# Designing a nanobody against an XRE family transcriptional regulator

The target, an XRE family transcriptional regulator from Empedobacter (possibly one domain of it): MNHIKILYQKSGCKTIKEFSELVDVPKRTIEDYLYKENKLPLHIFIKVCTAIGIDFESWFNEQIKQ

The starting nanobody (VHH): QVQLQESGGGLVQAGGSLRLSCAASGRTDSLWYMGWFRQAPGKEREFVAAVGLIEGDTYYADSVKGRFTISRDNAKNTVFLQMNSLKPEDTAVYYCAGLTSPKSNVPSGEYAYWGKGTQVTVSS

The predicted pose of the binder on its target:
């Protein structure tokens, strides 16, 4: 599972073009992360989270279950 | 999978400086981001700073911008927090945190890892 794929799903956008315009990241860049499953740079992860209203810090708040 | 160990906490006077370190071990190639959180007595844990392990890009909470600098040493899997112009309100336990890729089919927490914390106390 890739962070950018989860963020795309949470955005509610129907197309990558729509998502690209919402988060202000070039379509080709989004496609590279989605297709190649590359690690997402922090500044892009935060930019996308901010644009779609996701709390970036919540991703760190997961705890290891007993 | 990933173990995080903080060091460098202590007692310092207001206006002083302190440098925290966080050493990562285990499957460190799985880490995407590392960062720092802090928790003062009676308060919720709050975000301080993070750094991306691919590009070295950084992100800071507004309360620490211009005073704190996060950095890393890729050769040693170590992340640093340089804290300058310290204030009594910076007093807290500081936790190192690491984030890997989420895995929908595996137990929760496999993608977020925490150190045990290091105490920073800033006296007036």

All structures and binding effects here were inferred by computation rather than measured. Residues are numbered sequentially along each chain, not by an antibody scheme.

The site comprised the target's N-terminus, its loop around Lys39 to Pro41, and a largely hydrophobic helical surface including Leu42, Phe45, Ile46, Phe56, Trp59 and Phe60. The binder's CDR1 and CDR2 met the loop and adjoining helix, CDR3 reached from target His3 to Phe60, and framework aromatics lay against target Phe56 and Phe60. Each round changed the baseline, meaning the best design so far.

## Round 1

The complex bearing Ala50Leu, Asp57Thr, Ala97Glu and Ser108Ile was predicted to be far looser than the starting one. The variant could not be placed reliably, so only the old contacts offered clues. Binder Asp57 had hydrogen-bonded to the backbone of target Leu42 and His43, and binder Ala97 had rested against target Phe60. Losing those bonds or burying a charge beside that ring could have been costly.

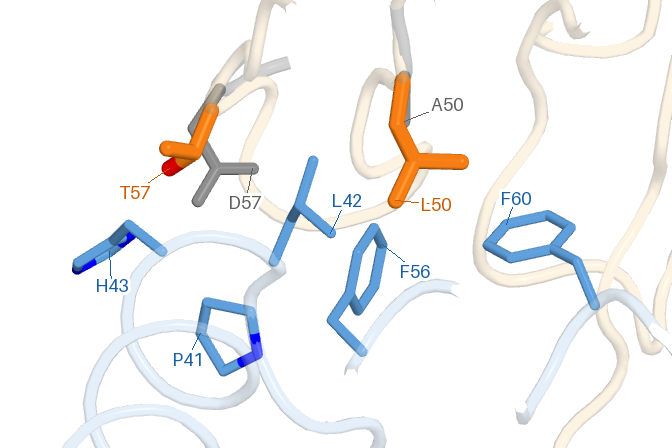
Asp57Thr and Ala50Leu laid onto the earlier pose near target Leu42, His43 and Phe56, with old side chains gray, new ones orange and target residues blue. Each close-up shows one of several predicted models, with close polar atoms joined by dashes; the text goes by what most predictions agree on, which may be fewer bonds.

## Round 2

For Asp57Glu, Tyr59Leu and Pro102Arg, the predicted outcome was a wash, and the baseline stayed. In the binder, Glu57 preserved the aspartate's hydrogen bonds, and Leu59 still covered target Ile46 and Phe56. Binder Arg102 gave up proline's contacts with target His3 and Ile6, which was either cheap or offset by the other changes.

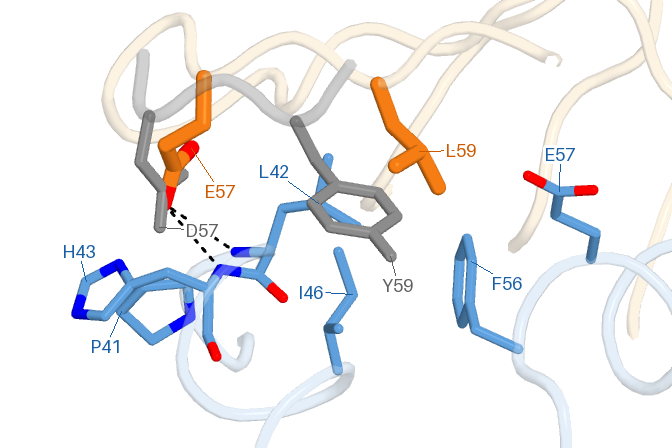
Asp57Glu and Tyr59Leu with target Leu42, His43, Ile46 and Phe56.

## Round 3

Checked in silico, Glu55Val looked like a large downgrade and was dropped. This CDR2 glutamate had leaned on target Pro41, and with valine no dependable pose emerged. That modest contact did not explain so large an effect; perhaps the negative charge or the flexible, unbranched chain mattered.

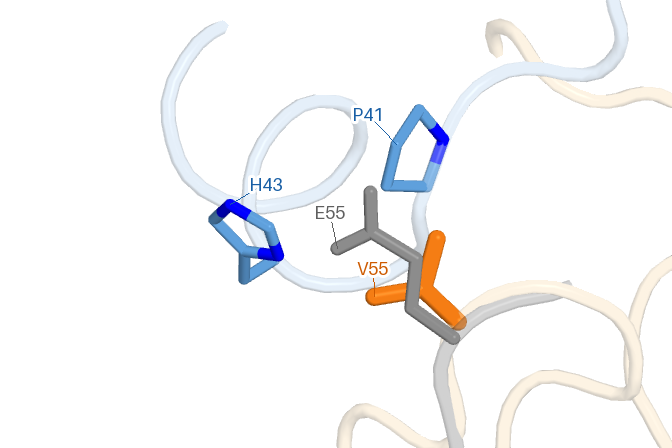
Glu55Val laid onto the earlier pose beside target Pro41 and His43.

## Round 4

For Leu99Ile, the call was that predicted binding went up, making this the new baseline. In CDR3, leucine had contacted target His3, Trp59 and Phe60, whereas isoleucine met Phe60 and Gln63. Elsewhere, binder Trp32 reached target Asn38, and framework Arg45 bonded to the backbone of target Ile64. Isoleucine is similarly hydrophobic but branches nearer the backbone, which may have steadied the loop.

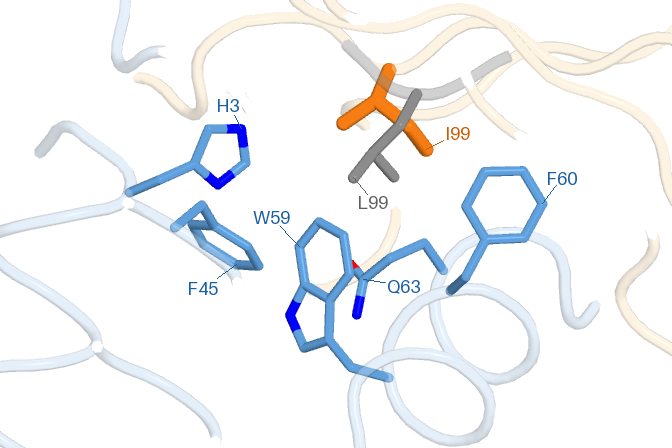
Leu99Ile among target His3, Trp59, Phe60 and Gln63.

## Round 5

With Asp57Gln, Tyr59Phe, Ser104Val and Ala112Asp, the modelled complex was likely far looser, and the baseline held. No trustworthy geometry was found. The changes removed binder Asp57's charge beside target His43, and the hydroxyl of binder Tyr59, which had been hydrogen-bonding to target Glu57. Either might have contributed, but neither was tested alone.

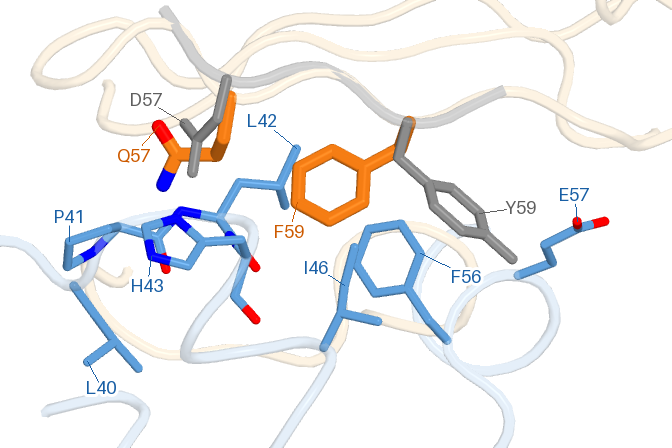
Tyr59Phe and Asp57Gln laid onto the earlier pose near target His43, Ile46, Phe56 and Glu57.

## Round 6

The computed outcome for Tyr33Phe, Glu55Leu, Tyr59Ile and Ala112Ile was a large loss, so none was kept. Without its hydroxyl, CDR1 residue 33 lost its bond to the backbone of target Leu40, and the ring traded target Phe45 for Phe56, Trp59 and Phe60. Binder Ile59 retained only target Ile46. The missing hydroxyl was a plausible cause, but so was replacing binder Glu55, given round 3.

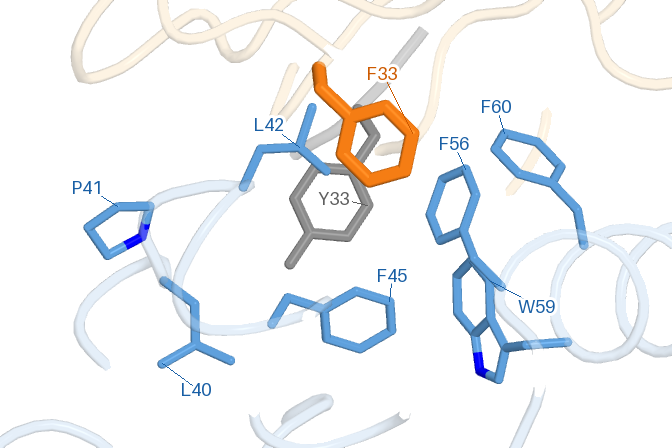
Tyr33Phe with target Leu40, Leu42, Phe45, Phe56, Trp59 and Phe60.

## Round 7

Tyr33Arg, Pro102Arg and Tyr111Arg looked in silico like a severe downgrade and were discarded. The variant had no convincing pose. Binder Tyr33 had lain against target Leu42 and Phe45, while binder Pro102 and Tyr111 both met target His3. Exchanging the aromatic rings for positive charges probably suited this surface poorly; Pro102Arg had already appeared in round 2 without a net penalty.

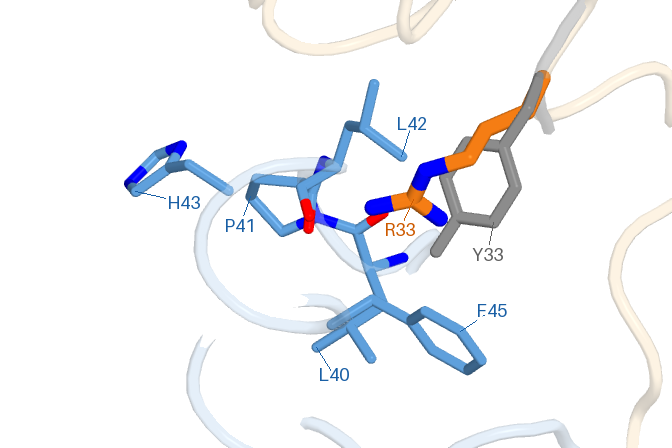
Tyr33Arg laid onto the earlier pose near target Leu40, Leu42 and Phe45.

## Round 8

For Ala50Trp, Gly52Val, Asp57Lys and Pro102Asn, predicted binding was sharply down, leaving the baseline in place. The new contacts could not be established. Binder Ala50 and Gly52 had only grazed target Leu42, and larger residues may have crowded CDR2. Lysine at binder position 57 also could not accept hydrogen bonds from the target backbone as aspartate could.

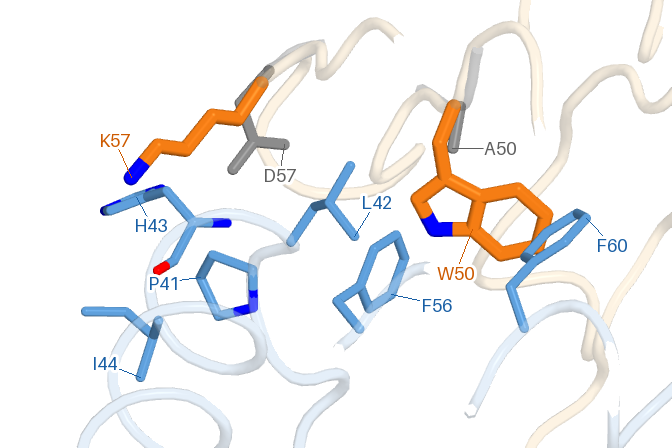
Asp57Lys and Ala50Trp laid onto the earlier pose near target Leu42, His43 and Phe56.

## Round 9

The complex carrying Gly52Ala, Tyr59Trp and Pro102His was expected to be much looser, and the changes were set aside. Its geometry remained uncertain. Each change added bulk, near target Leu42, Phe56 and His3 respectively, so crowding was one possible reading.

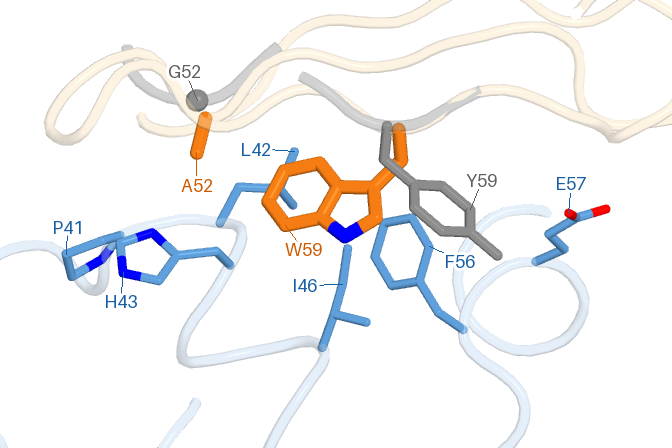
Tyr59Trp and Gly52Ala laid onto the earlier pose near target Leu42, Ile46 and Phe56.

## Round 10

For Tyr59Arg, Pro102Ile and Tyr111Trp, the predicted result was a gain, and all three entered the baseline. Binder Tyr111 had met target His3 and Gln63. Tryptophan additionally reached target Ile6, Trp59, Glu62 and Ile64, and hydrogen-bonded to the backbone of Trp59. Binder Ile102 kept proline's partners, while binder Arg59 stayed against target Ile46 and Phe56 but lost the bond to Glu57. The broad indole, bridging the target's two ends, seemed the likeliest contributor, though it was not isolated.

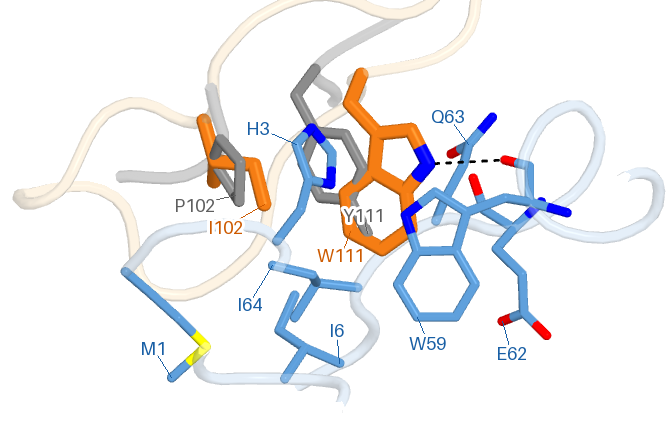
Tyr111Trp and Pro102Ile with target His3, Ile6, Trp59, Glu62, Gln63 and Ile64.

## Round 11

Evaluated in silico, Ser30Asp, Val106Thr, Glu110Gln and Ala112Ser looked like an upgrade and were carried forward. Binder Ser112 kept alanine's contact with target Phe60 and added a hydrogen bond to its backbone. Binder residues 30 and 110 still only brushed target Lys39 and Gln63 respectively, and residue 106 had no lasting contact. The added bond may have helped, as might an acid near target Lys39, but the effects could not be separated.

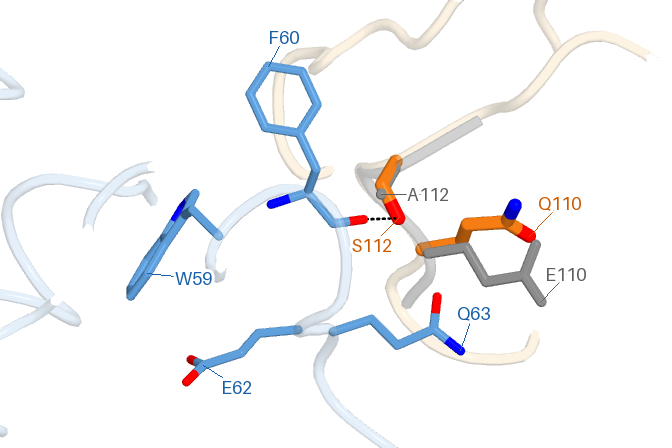
Ala112Ser and Glu110Gln with target Trp59, Phe60, Glu62 and Gln63.

## Round 12

The call for Ile99Leu was that computed binding went down, so isoleucine stayed. Both side chains contacted target His3, Trp59 and Phe60, so the local contacts did not explain the difference. Farther away, binder Phe47 and Arg59 left target Phe56 while binder Tyr33 gained it. Together with round 4, this suggested that branching at position 99 influenced how the binder sat.

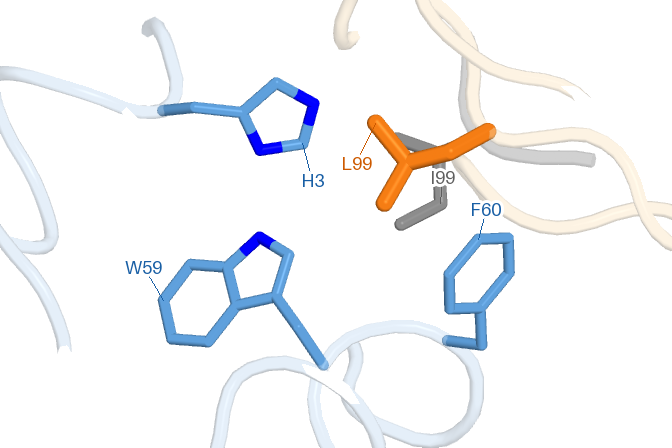
Ile99Leu beside target His3, Trp59 and Phe60.

## Round 13

With Val51Ile, Glu55Arg and Trp111Ile, the complex was predicted to be far looser, and the baseline stood. Binder Ile111 lost target Ile6 and Gln63, along with tryptophan's bonds to the backbone of target Trp59 and Glu62. Binder Arg55 still met target Pro41 but reversed the charge, and binder residue 51 remained marginal. Losing either the indole or the acid could have accounted for the fall.

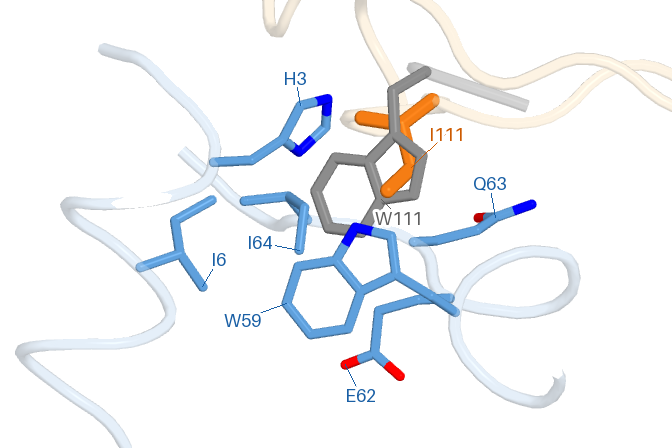
Trp111Ile with target His3, Ile6, Trp59, Glu62, Gln63 and Ile64.

## Round 14

The modelled outcome for Asp29Arg, Asp57Phe, Trp111Leu and Ser112Arg was a heavy loss, and none was retained. Binder Phe57 lay against target Leu42 and His43 without aspartate's hydrogen bonds, and binder Leu111 all but left the interface. Binder Arg112 shifted from target Phe60 to the C-terminal tail, while binder Arg29 kept its main-chain bond to target Lys39. The losses at binder positions 57 and 111 were the most plausible causes.

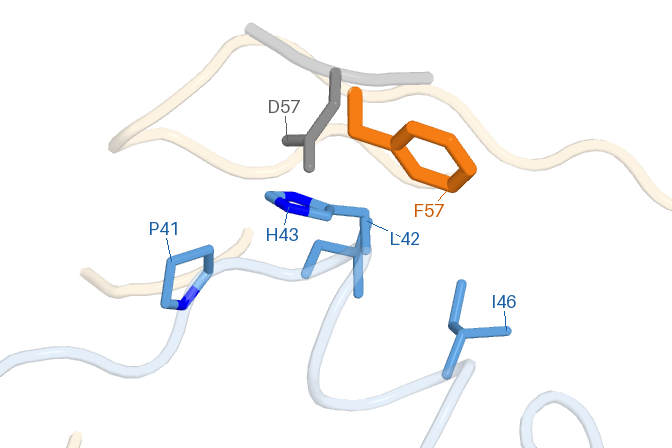
Asp57Phe with target Pro41, Leu42, His43 and Ile46.

## Round 15

In silico, Ser108Thr looked like a wash, so serine remained. Either residue at this CDR3 position merely skimmed the target's tail around Gln63 and Ile64, where an extra methyl group presumably had little to offer.

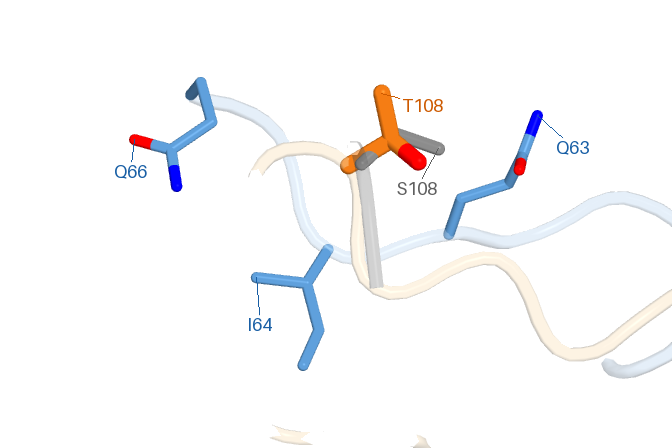
Ser108Thr near target Gln63, Ile64 and Gln66.

## Round 16

For Trp32Phe, Arg59Tyr and Ile102His, predicted binding was steeply down, and the baseline was kept. Binder residues 32 and 59 retained their partners, but binder His102 withdrew from target Asn2 and His3, and binder Leu31 lost its main-chain bond to target Lys39. The smaller ring at position 32 may have unsettled CDR1. The withdrawal may also have counted, although a similar one in round 2 carried no net cost.

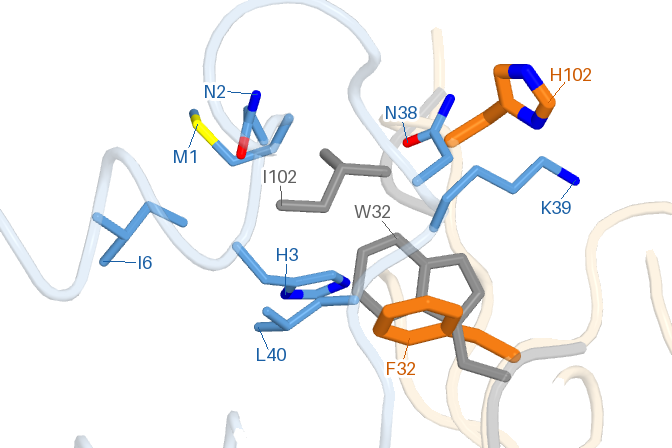
Trp32Phe and Ile102His with target Met1, Asn2, His3, Asn38, Lys39 and Leu40.

## The final design and what the target wants

The best design was the one from round 11: QVQLQESGGGLVQAGGSLRLSCAASGRTDDLWYMGWFRQAPGKEREFVAAVGLIEGDTRYADSVKGRFTISRDNAKNTVFLQMNSLKPEDTAVYYCAGITSIKSNTPSGQWSYWGKGTQVTVSS

It carried Ser30Asp, Tyr59Arg, Leu99Ile, Pro102Ile, Val106Thr, Glu110Gln, Tyr111Trp and Ala112Ser. It was predicted to bind far better than the start, with a confidently modelled interface.

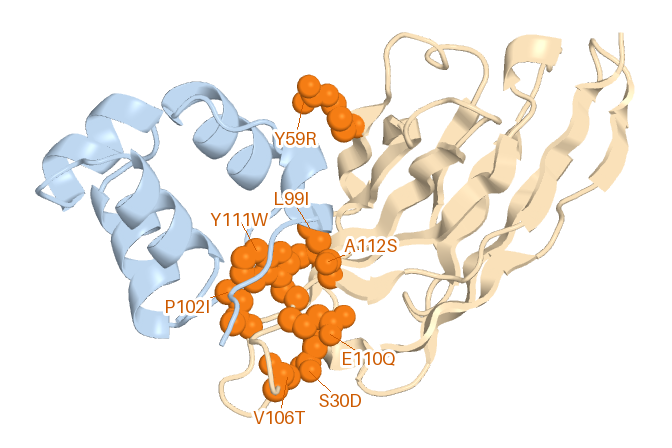
The whole final complex, with the target pale blue, the binder pale orange and side chains that differ from the start as orange spheres.

Along the target's stretch from Lys39 to His43, the predictions favored hydrogen bonds from the main chain of binder residues 29 and 31, from binder Tyr33, and from an acid at binder position 57. They also favored keeping binder Trp32 and Glu55 against that stretch.

Around target His3, Trp59 and Phe60, they favored hydrophobic cover from CDR3, with isoleucine over leucine at position 99 as the best-isolated preference. Binder Trp111 and Ser112 combined packing with bonds to the target backbone, though both arrived alongside other changes. Binder Phe37, Ala97 and Trp114 surrounded target Phe60, and binder Phe47 met target Phe56. Binder position 59 could cover target Ile46 and Phe56 with tyrosine, leucine or arginine.

The predictions argued directly against valine at binder position 55. Less certainly, because the changes came in groups, they argued against removing the binder's acid at 57, replacing its Tyr33, enlarging its small residues at 50 and 52, or putting an aliphatic or charged side chain at 111.